# A nanobody against Treponema ribonuclease VapC

The target was ribonuclease VapC from Treponema: MKAIYLLDTNVISEFAKKIPNEHVLERYYANETRCAIPAVVWQELIYGLEKMPEGKGRCIVADAIENLRSNMDIIPYDAFAAGICGELLARCDAAGTPSSYADTQIAAIAVANNMILVTHNERDFAALCKISMLKIEDWAR

The starting nanobody, numbered sequentially along its chain: EVQLVESGGGVVQPGGSLRLSCVASRISDSLEIMAWYRQTPGNQRDWLATITIGGSTLYADSVKGRFTVSRDNAKNTVYLQMNSLRPEDTALYYCRDFLFGYWGQGTLVTVSS

Predicted structure:
Amino acid sequence: MKAIYLLDTNVISEFAKKIPNEHVLERYYANETRCAIPAVVWQELIYGLEKMPEGKGRCIVADAIENLRSNMDIIPYDAFAAGICGELLARCDAAGTPSSYADTQIAAIAVANNMILVTHNERDFAALCKISMLKIEDWAR
Amino acid sequence: EVQLVESGGGVVQPGGSLRLSCVASRISDSLEIMAWYRQTPGNQRDWLATITIGGSTLYADSVKGRFTVSRDNAKNTVYLQMNSLRPEDTALYYCRDFLFGYWGQGTLVTVSS
């Protein structure tokens, strides 16, 4: 089944909690086969893992990340997404509402693949939504 | 490594009931979130129900009102009570750990006259 939801880091972090937000769980289970991870978020997960000291805690996180990899596609930040990212950065600058490279890269991947970005930080993407076709959802509500 | 073993499957007539069990072993701590799925031949596994260690539950619309998930944390066991069974409930039933994604081997439920 083709993915339609692109998950931001803060949504993935919810899955690592002992008791994730019930709304997030409900939406996740309802859409489990339609979720994907942007390569930028995957980069953040691996970076976090590689910074951990060796030991039991690192092994647990590594296993959880492997489960995530096994169940979701990782959507690349390719040349097409990069082109869109450049346009979005310029549009945000022109609007007087600059956006970070990381957030704009994530948004660009979503736009390039016609996906809905799932994030708990709608505020961080508000400027991007105003100047693009970016669609977002907050599953914690 | 966690090992999940489902049991309780069998043959039942339409309108009947079954209770499935999923026992987790080889763990030091309780699994926080457990879910039930089912699979028919040639199809993906369908999510049915989820239960947290604190007892909160979630259900797919297809089984809401007929299936009840519960757990006994002292036994590291999760149950699926299936009532008012229909022929379309015939499937291989699995439990799954949320965090690590472990699967059990499955238990077969057949609903037929």

All structures were computed rather than measured, as was every verdict on whether a swap strengthened, weakened or preserved binding.

## Step 1: Ile53→Thr

With Ile53→Thr in CDR2, predicted binding was sharply reduced, and the starting design remained the parent. Ile53 had only grazed the target's Ile19, yet the threonine variant could not be placed reliably on the target. So light a contact does not readily explain so large a loss.

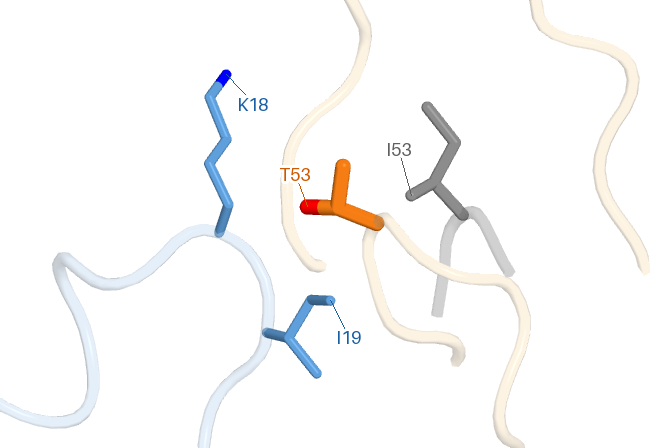
Ile53→Thr near the target's Lys18 and Ile19, with the old side chain in gray, the new one in orange and target residues in blue. Dashes in these pictures mark polar contacts in a single prediction; only those that persist from model to model count as bonds in the text.

## Step 2: Thr52→Leu and Phe100→Arg

Combining Thr52→Leu in CDR2 with Phe100→Arg in CDR3 was expected to give a much weaker binder, and neither was kept. Thr52 had brushed the target's Leu25, while Phe100 had packed against its Ile60 and Asp63. The variant had no dependable binding mode, and this step alone could not apportion the loss.

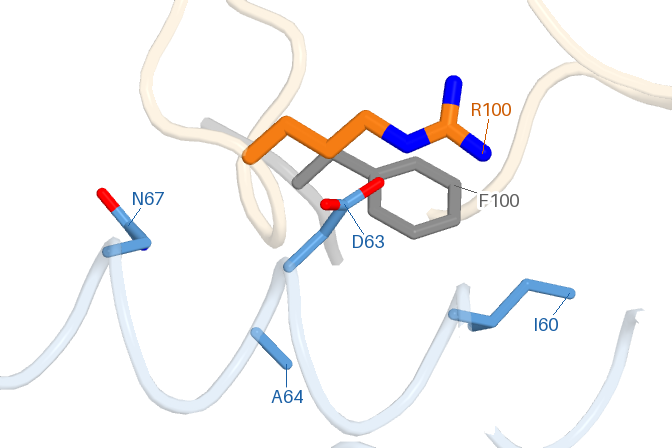
Phe100→Arg with the target's Ile60, Asp63, Ala64 and Asn67.

## Step 3: Phe100→Arg

On its own, Phe100→Arg reduced predicted binding and was set aside. Arginine still lay against the target's Asp63 but gave up the ring's contact with Ile60. Elsewhere, the binder's Glu32 left Lys18, its Phe98 left Leu25, and its Arg96 lost a hydrogen bond to Asn71. In this parent, placing a positive charge beside an aspartate apparently did not cover those losses.

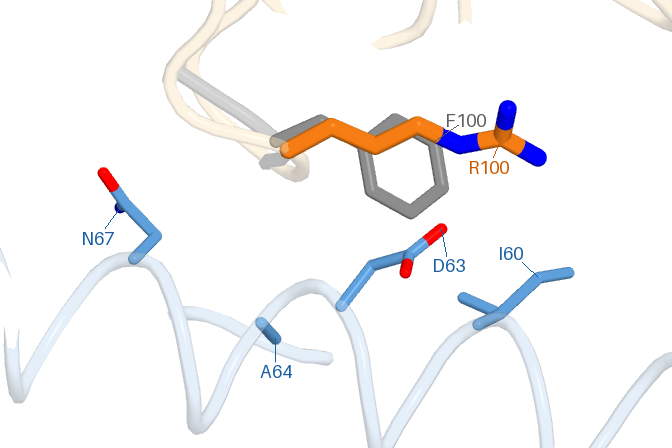
Phe100→Arg beside the target's Ile60, Asp63, Ala64 and Asn67.

## Step 4: Thr52→Leu

The variant carrying only Thr52→Leu was expected to bind far more weakly, so the parent stood. Threonine's light touch on the target's Leu25 gave way to a model with no trustworthy placement. A hydrophobic side chain near a leucine is chemically reasonable, and the contacts did not reveal why it fared badly here.

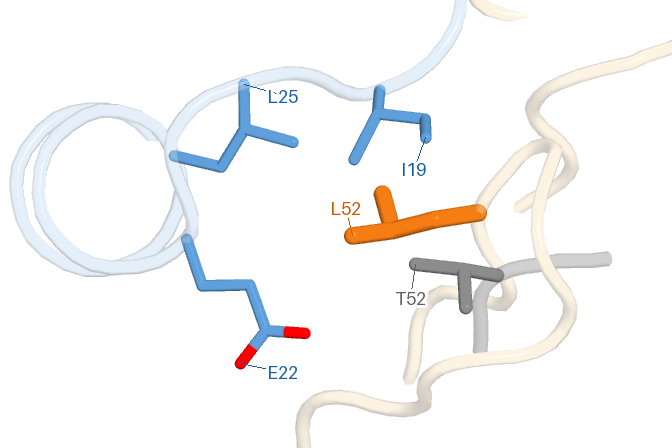
Thr52→Leu near the target's Ile19, Glu22 and Leu25.

## Step 5: Phe98→Met

Predicted binding fell steeply with Phe98→Met in CDR3, and the swap was dropped. Phe98 had nestled among the target's Phe15, Leu25, Tyr28 and Tyr29, a largely aromatic patch on helices. With methionine, no convincing complex emerged. A flexible chain, though hydrophobic, probably could not replace the broad, rigid face of the ring.

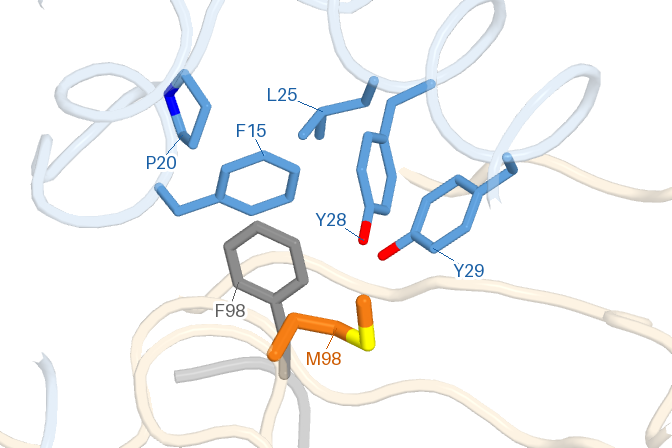
Phe98→Met among the target's Phe15, Pro20, Leu25, Tyr28 and Tyr29.

## Step 6: Thr52→Phe and Phe98→Ile

Thr52→Phe together with Phe98→Ile was expected to make a far weaker binder and was not adopted. One swap put a ring where threonine had skimmed the target's Leu25, and the other removed the ring from the aromatic patch. No reliable pose was found. The result fitted a need for phenylalanine at 98, although the swap at 52 could also have been responsible.

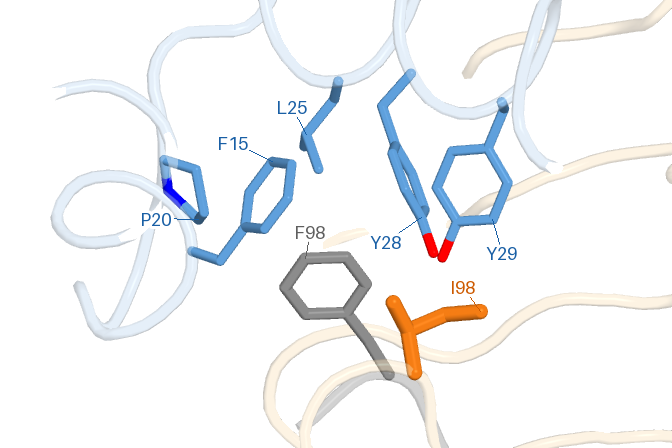
Phe98→Ile, laid onto the parent's pose, with the target's Phe15, Pro20, Leu25, Tyr28 and Tyr29.

## Step 7: Ile33→Thr

Ile33→Thr in CDR1 greatly reduced predicted binding, leaving the parent in place. Isoleucine had rested on the target's Pro20 and Leu25, whereas the threonine variant had no well-defined position. Threonine keeps the branched shape but is smaller and carries a hydroxyl, which likely suited this nonpolar surface poorly.

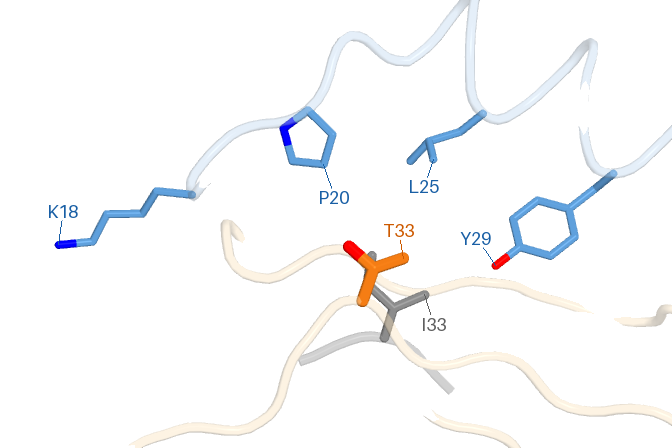
Ile33→Thr with the target's Lys18, Pro20, Leu25 and Tyr29.

## Step 8: Gly54→Asn

With Gly54→Asn in CDR2, predicted binding was improved, and this variant became the parent. Glycine had made no consistent contact, while asparagine just reached Ile19 in a target loop. That touch seems too light to be the whole explanation. Replacing glycine may also have restrained the CDR2 backbone.

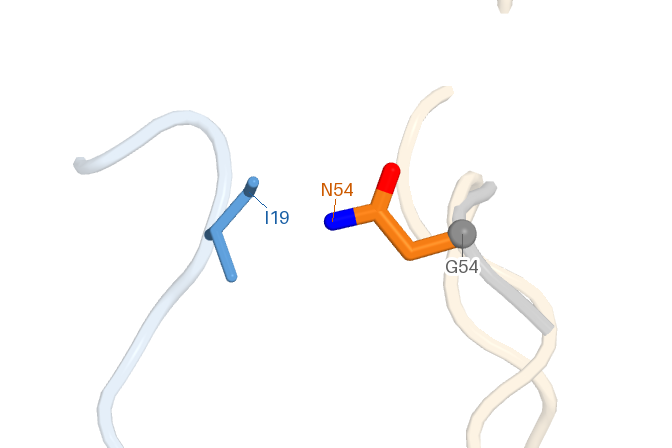
Gly54→Asn next to the target's Ile19.

## Step 9: Ser56→Arg and Gly101→Tyr

The pairing of Ser56→Arg in CDR2 and Gly101→Tyr in CDR3 was expected to bind much more weakly, and both were discarded. Serine's hydrogen bond to the target's Glu22 became a salt bridge, and position 101 went from grazing Asn67 to making a backbone hydrogen bond with it. The binder's Ile33 and Leu99 also gained packing on Phe15, and Leu99 on Ala16.

However, the binder's Phe98 lost Leu25 and Tyr29, and its Phe100 lost Asp63. The new contacts may have come at the price of unseating the central ring, though neither swap was tested separately.

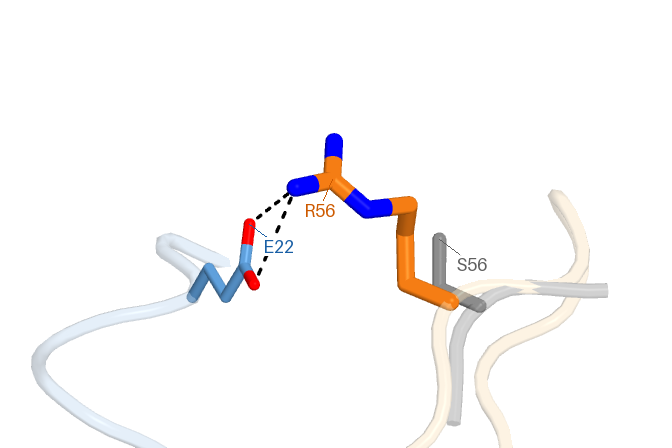
Ser56→Arg beside the target's Glu22.

## Step 10: Leu99→Ala

Leu99→Ala in CDR3 cut predicted binding severely and was not retained. Leucine had packed on the target's Ala64 while its backbone hydrogen-bonded to Asn67. The alanine variant could not be docked with any certainty. Alanine has the same backbone groups, so the leucine side chain probably supplied packing that held this stretch against the helix.

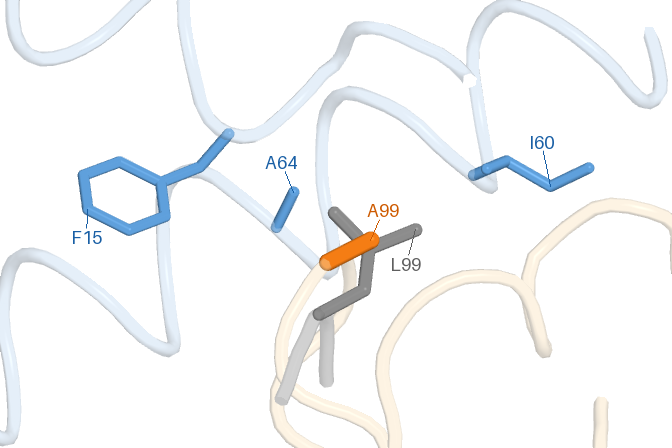
Leu99→Ala near the target's Phe15, Ile60 and Ala64.

## Step 11: Ser28→Asp and Phe100→Arg

Ser28→Asp in CDR1, made with Phe100→Arg, was expected to yield a stronger binder, and both passed into the new parent. Where serine had only brushed the target's Lys56, Asp28 made a backbone hydrogen bond with it. Arg100 again kept Asp63 and relinquished Ile60. The binder's Thr50 gained a hydrogen bond to Tyr29, Asn54 settled onto Ile19 and Leu99 reached Ala16, while Ile33 left Leu25 and Ala35 left Tyr29.

These scattered changes suggest a small shift of the whole nanobody. Arg100 had been unfavorable in step 3, so its effect probably depended on Asp28, Asn54 or both.

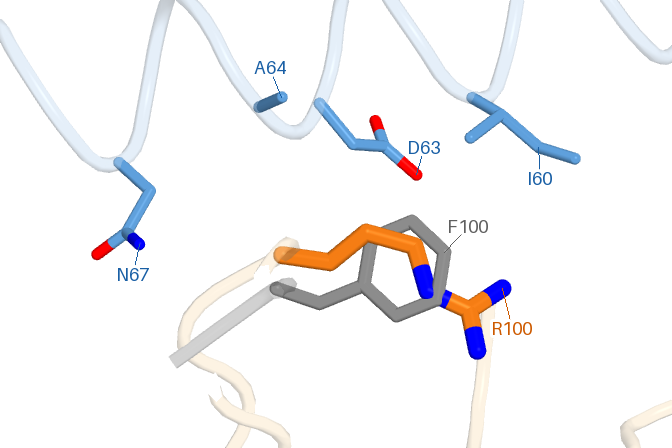
Phe100→Arg against the target's Ile60, Asp63, Ala64 and Asn67.

## Step 12: Arg100→Lys

Predicted binding was greatly reduced by Arg100→Lys, so arginine stayed. Lysine did not maintain arginine's contact with the target's Asp63 or find another partner. Although the binder's Leu99 gained Phe15, the Asp28 and Thr50 hydrogen bonds disappeared, as did the packing of Asn54 on Ile19. Positive charge alone seemed insufficient, and arginine's longer reach and flat guanidinium group may have mattered.

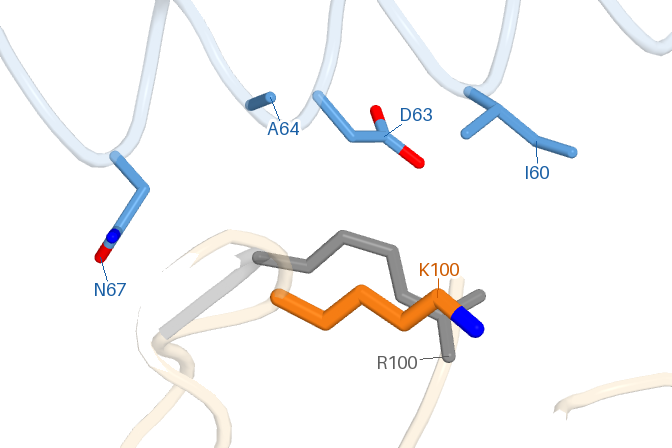
Arg100→Lys with the target's Ile60, Asp63, Ala64 and Asn67.

## Step 13: Ile33→Arg and Leu58→Phe

A much weaker binder was expected from Ile33→Arg combined with Leu58→Phe in CDR2, and the parent was unchanged. Ile33 had packed on the target's Pro20, and Leu58 on its Leu25 and Glu26. The variant produced no credible pose. A long, charged side chain on a nonpolar surface was a plausible cause, in line with step 7, but this pair did not isolate it.

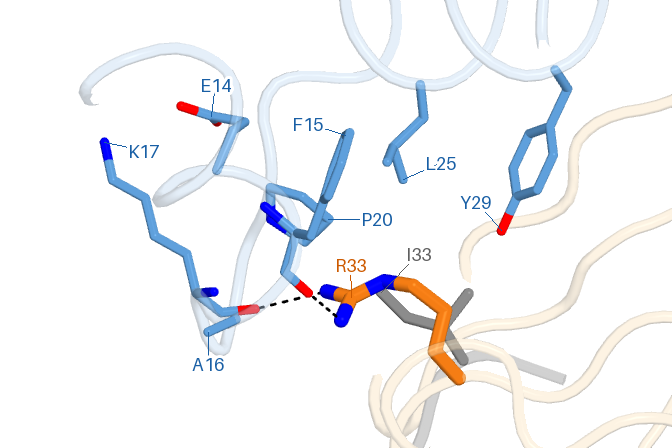
Ile33→Arg near target residues including Phe15, Lys17, Pro20, Leu25 and Tyr29.

## Step 14: Ile53→Val and Leu58→Phe

Ile53→Val with Leu58→Phe left predicted binding essentially unchanged, and the parent was retained. Valine lost isoleucine's faint contacts with the target's Lys18 and Ile19, while Phe58 kept Leu25 and Glu26 and added Glu22. The binder's Ile33 and Ala35 recovered Leu25 and Tyr29, respectively, but the Asp28 and Thr50 hydrogen bonds were lost and Leu99 left Ala16.

Gains and losses may simply have balanced. The tolerance of Phe58 here pointed toward Arg33 as the main difficulty in step 13.

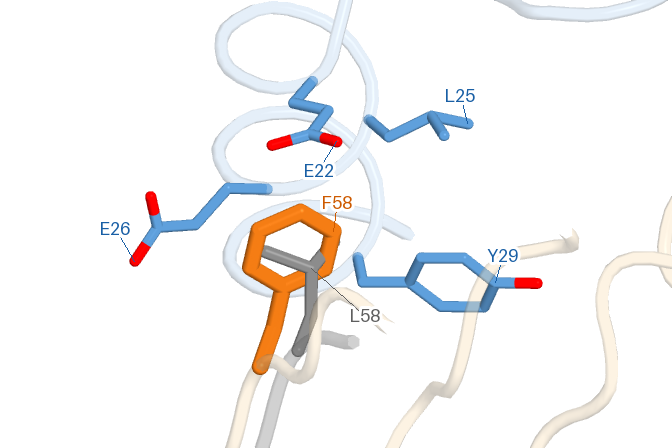
Leu58→Phe with the target's Glu22, Leu25, Glu26 and Tyr29.

## Step 15: Arg100→Phe

The reversion Arg100→Phe was expected to weaken binding and was not kept. The ring regained the target's Ile60 alongside Asp63, and the binder's Ala35 returned to Tyr29. Yet the Asp28 and Thr50 hydrogen bonds and the Asn54 packing vanished, just as with lysine. This isolated a benefit of arginine in this parent, perhaps through supporting an orientation that favored those distant contacts.

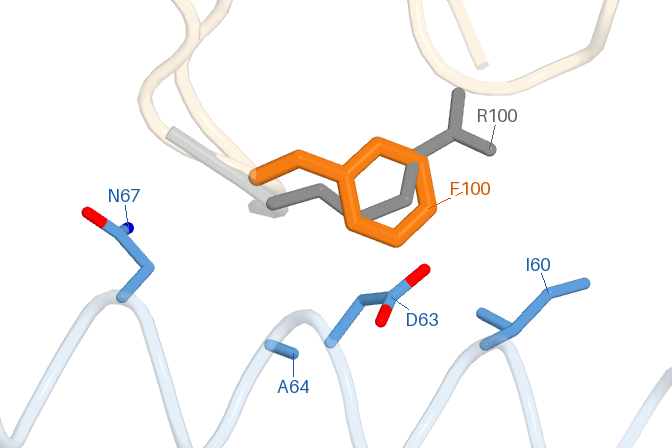
Arg100→Phe alongside the target's Ile60, Asp63, Ala64 and Asn67.

## Step 16: Thr52→Leu

Thr52→Leu improved predicted binding and was carried forward. Whereas threonine had only skimmed the target's Leu25, leucine packed on both Leu25 and Ile19, although the backbone hydrogen bond between the binder's Asp28 and Lys56 was lost. The same swap had been very unfavorable in step 4. The intervening swaps may have positioned CDR2 so that leucine could span these hydrophobic side chains.

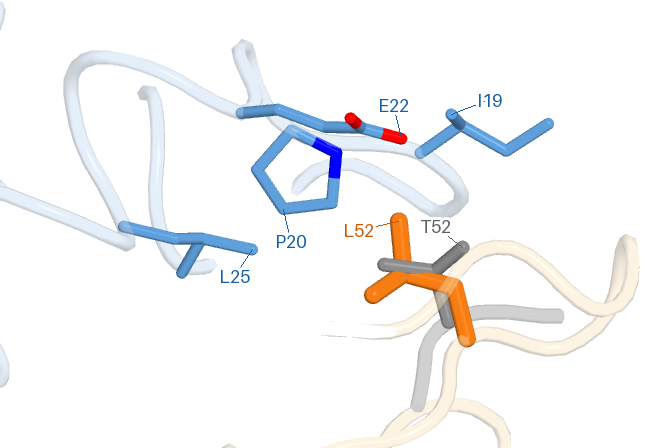
Thr52→Leu with the target's Ile19, Pro20, Glu22 and Leu25.

## Step 17: Glu32→Ile

Glu32→Ile in the binder's CDR1 was expected to give a far weaker binder, so glutamate was kept. Isoleucine still packed on the target's Lys18, but the binder's Leu52 slipped off Ile19. Glutamate may have offered useful charge complementarity near the lysine, although no salt bridge was seen. The contacts only partly accounted for the drop.

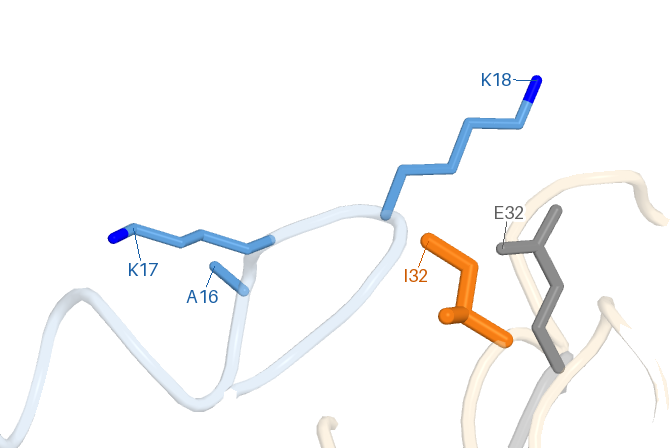
The binder's Glu32→Ile near the target's Ala16, Lys17 and Lys18.

## The final design

The best design came from step 16 and carried Ser28→Asp, Thr52→Leu, Gly54→Asn and Phe100→Arg. Its interface was modelled with confidence, and it was expected to be a much stronger binder than the starting nanobody.

Its sequence was: EVQLVESGGGVVQPGGSLRLSCVASRIDDSLEIMAWYRQTPGNQRDWLATILINGSTLYADSVKGRFTVSRDNAKNTVYLQMNSLRPEDTALYYCRDFLRGYWGQGTLVTVSS

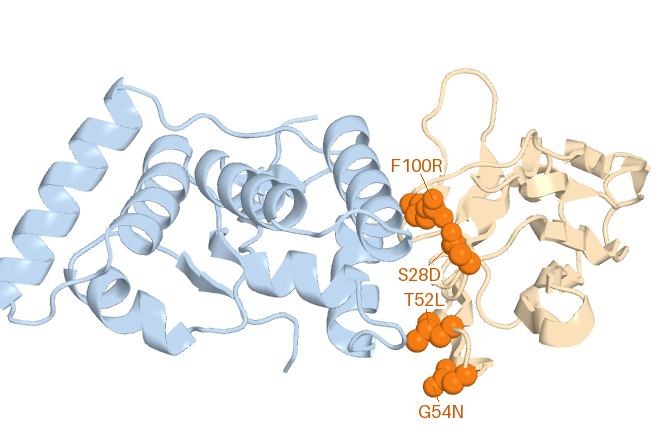
The final complex, with the target in pale blue, the binder in pale orange and side chains that differ from the start as orange spheres.

## What the target wanted

The predictions favored a hydrophobic center, with the binder's Phe98 ring against the target's Phe15, Leu25, Tyr28 and Tyr29, Leu99 on Ala16 and Ala64, and Ile33 on Pro20. In CDR2 they favored asparagine at 54 beside Ile19 and, once the other retained swaps were present, leucine at 52 spanning Ile19 and Leu25. Position 58 accepted phenylalanine in place of leucine, at least alongside Val53.

Around this center the models favored specific polar partners. In the final complex the binder's Arg100 formed a salt bridge with Asp63, though arginine was preferred only with Asp28 and Asn54 present, and Asp28 was never tested alone. The binder's Glu32 lay against Lys18, Ser56 hydrogen-bonded to Glu22, and the CDR3 backbone to Asn67. Positions never varied also made contacts: Arg96 and Tyr37 engaged the target's own Glu32, Trp47 and Thr50 met Tyr29, and Tyr102 hydrogen-bonded to Asp63.

The predictions disfavored losing the ring at 98, shortening Leu99, placing polar side chains at 33 or threonine at 53, using lysine at 100, and replacing the binder's Glu32 with isoleucine. At positions 52 and 100, they favored judging a side chain within its own parent, since the same swap gave opposite results in different backgrounds.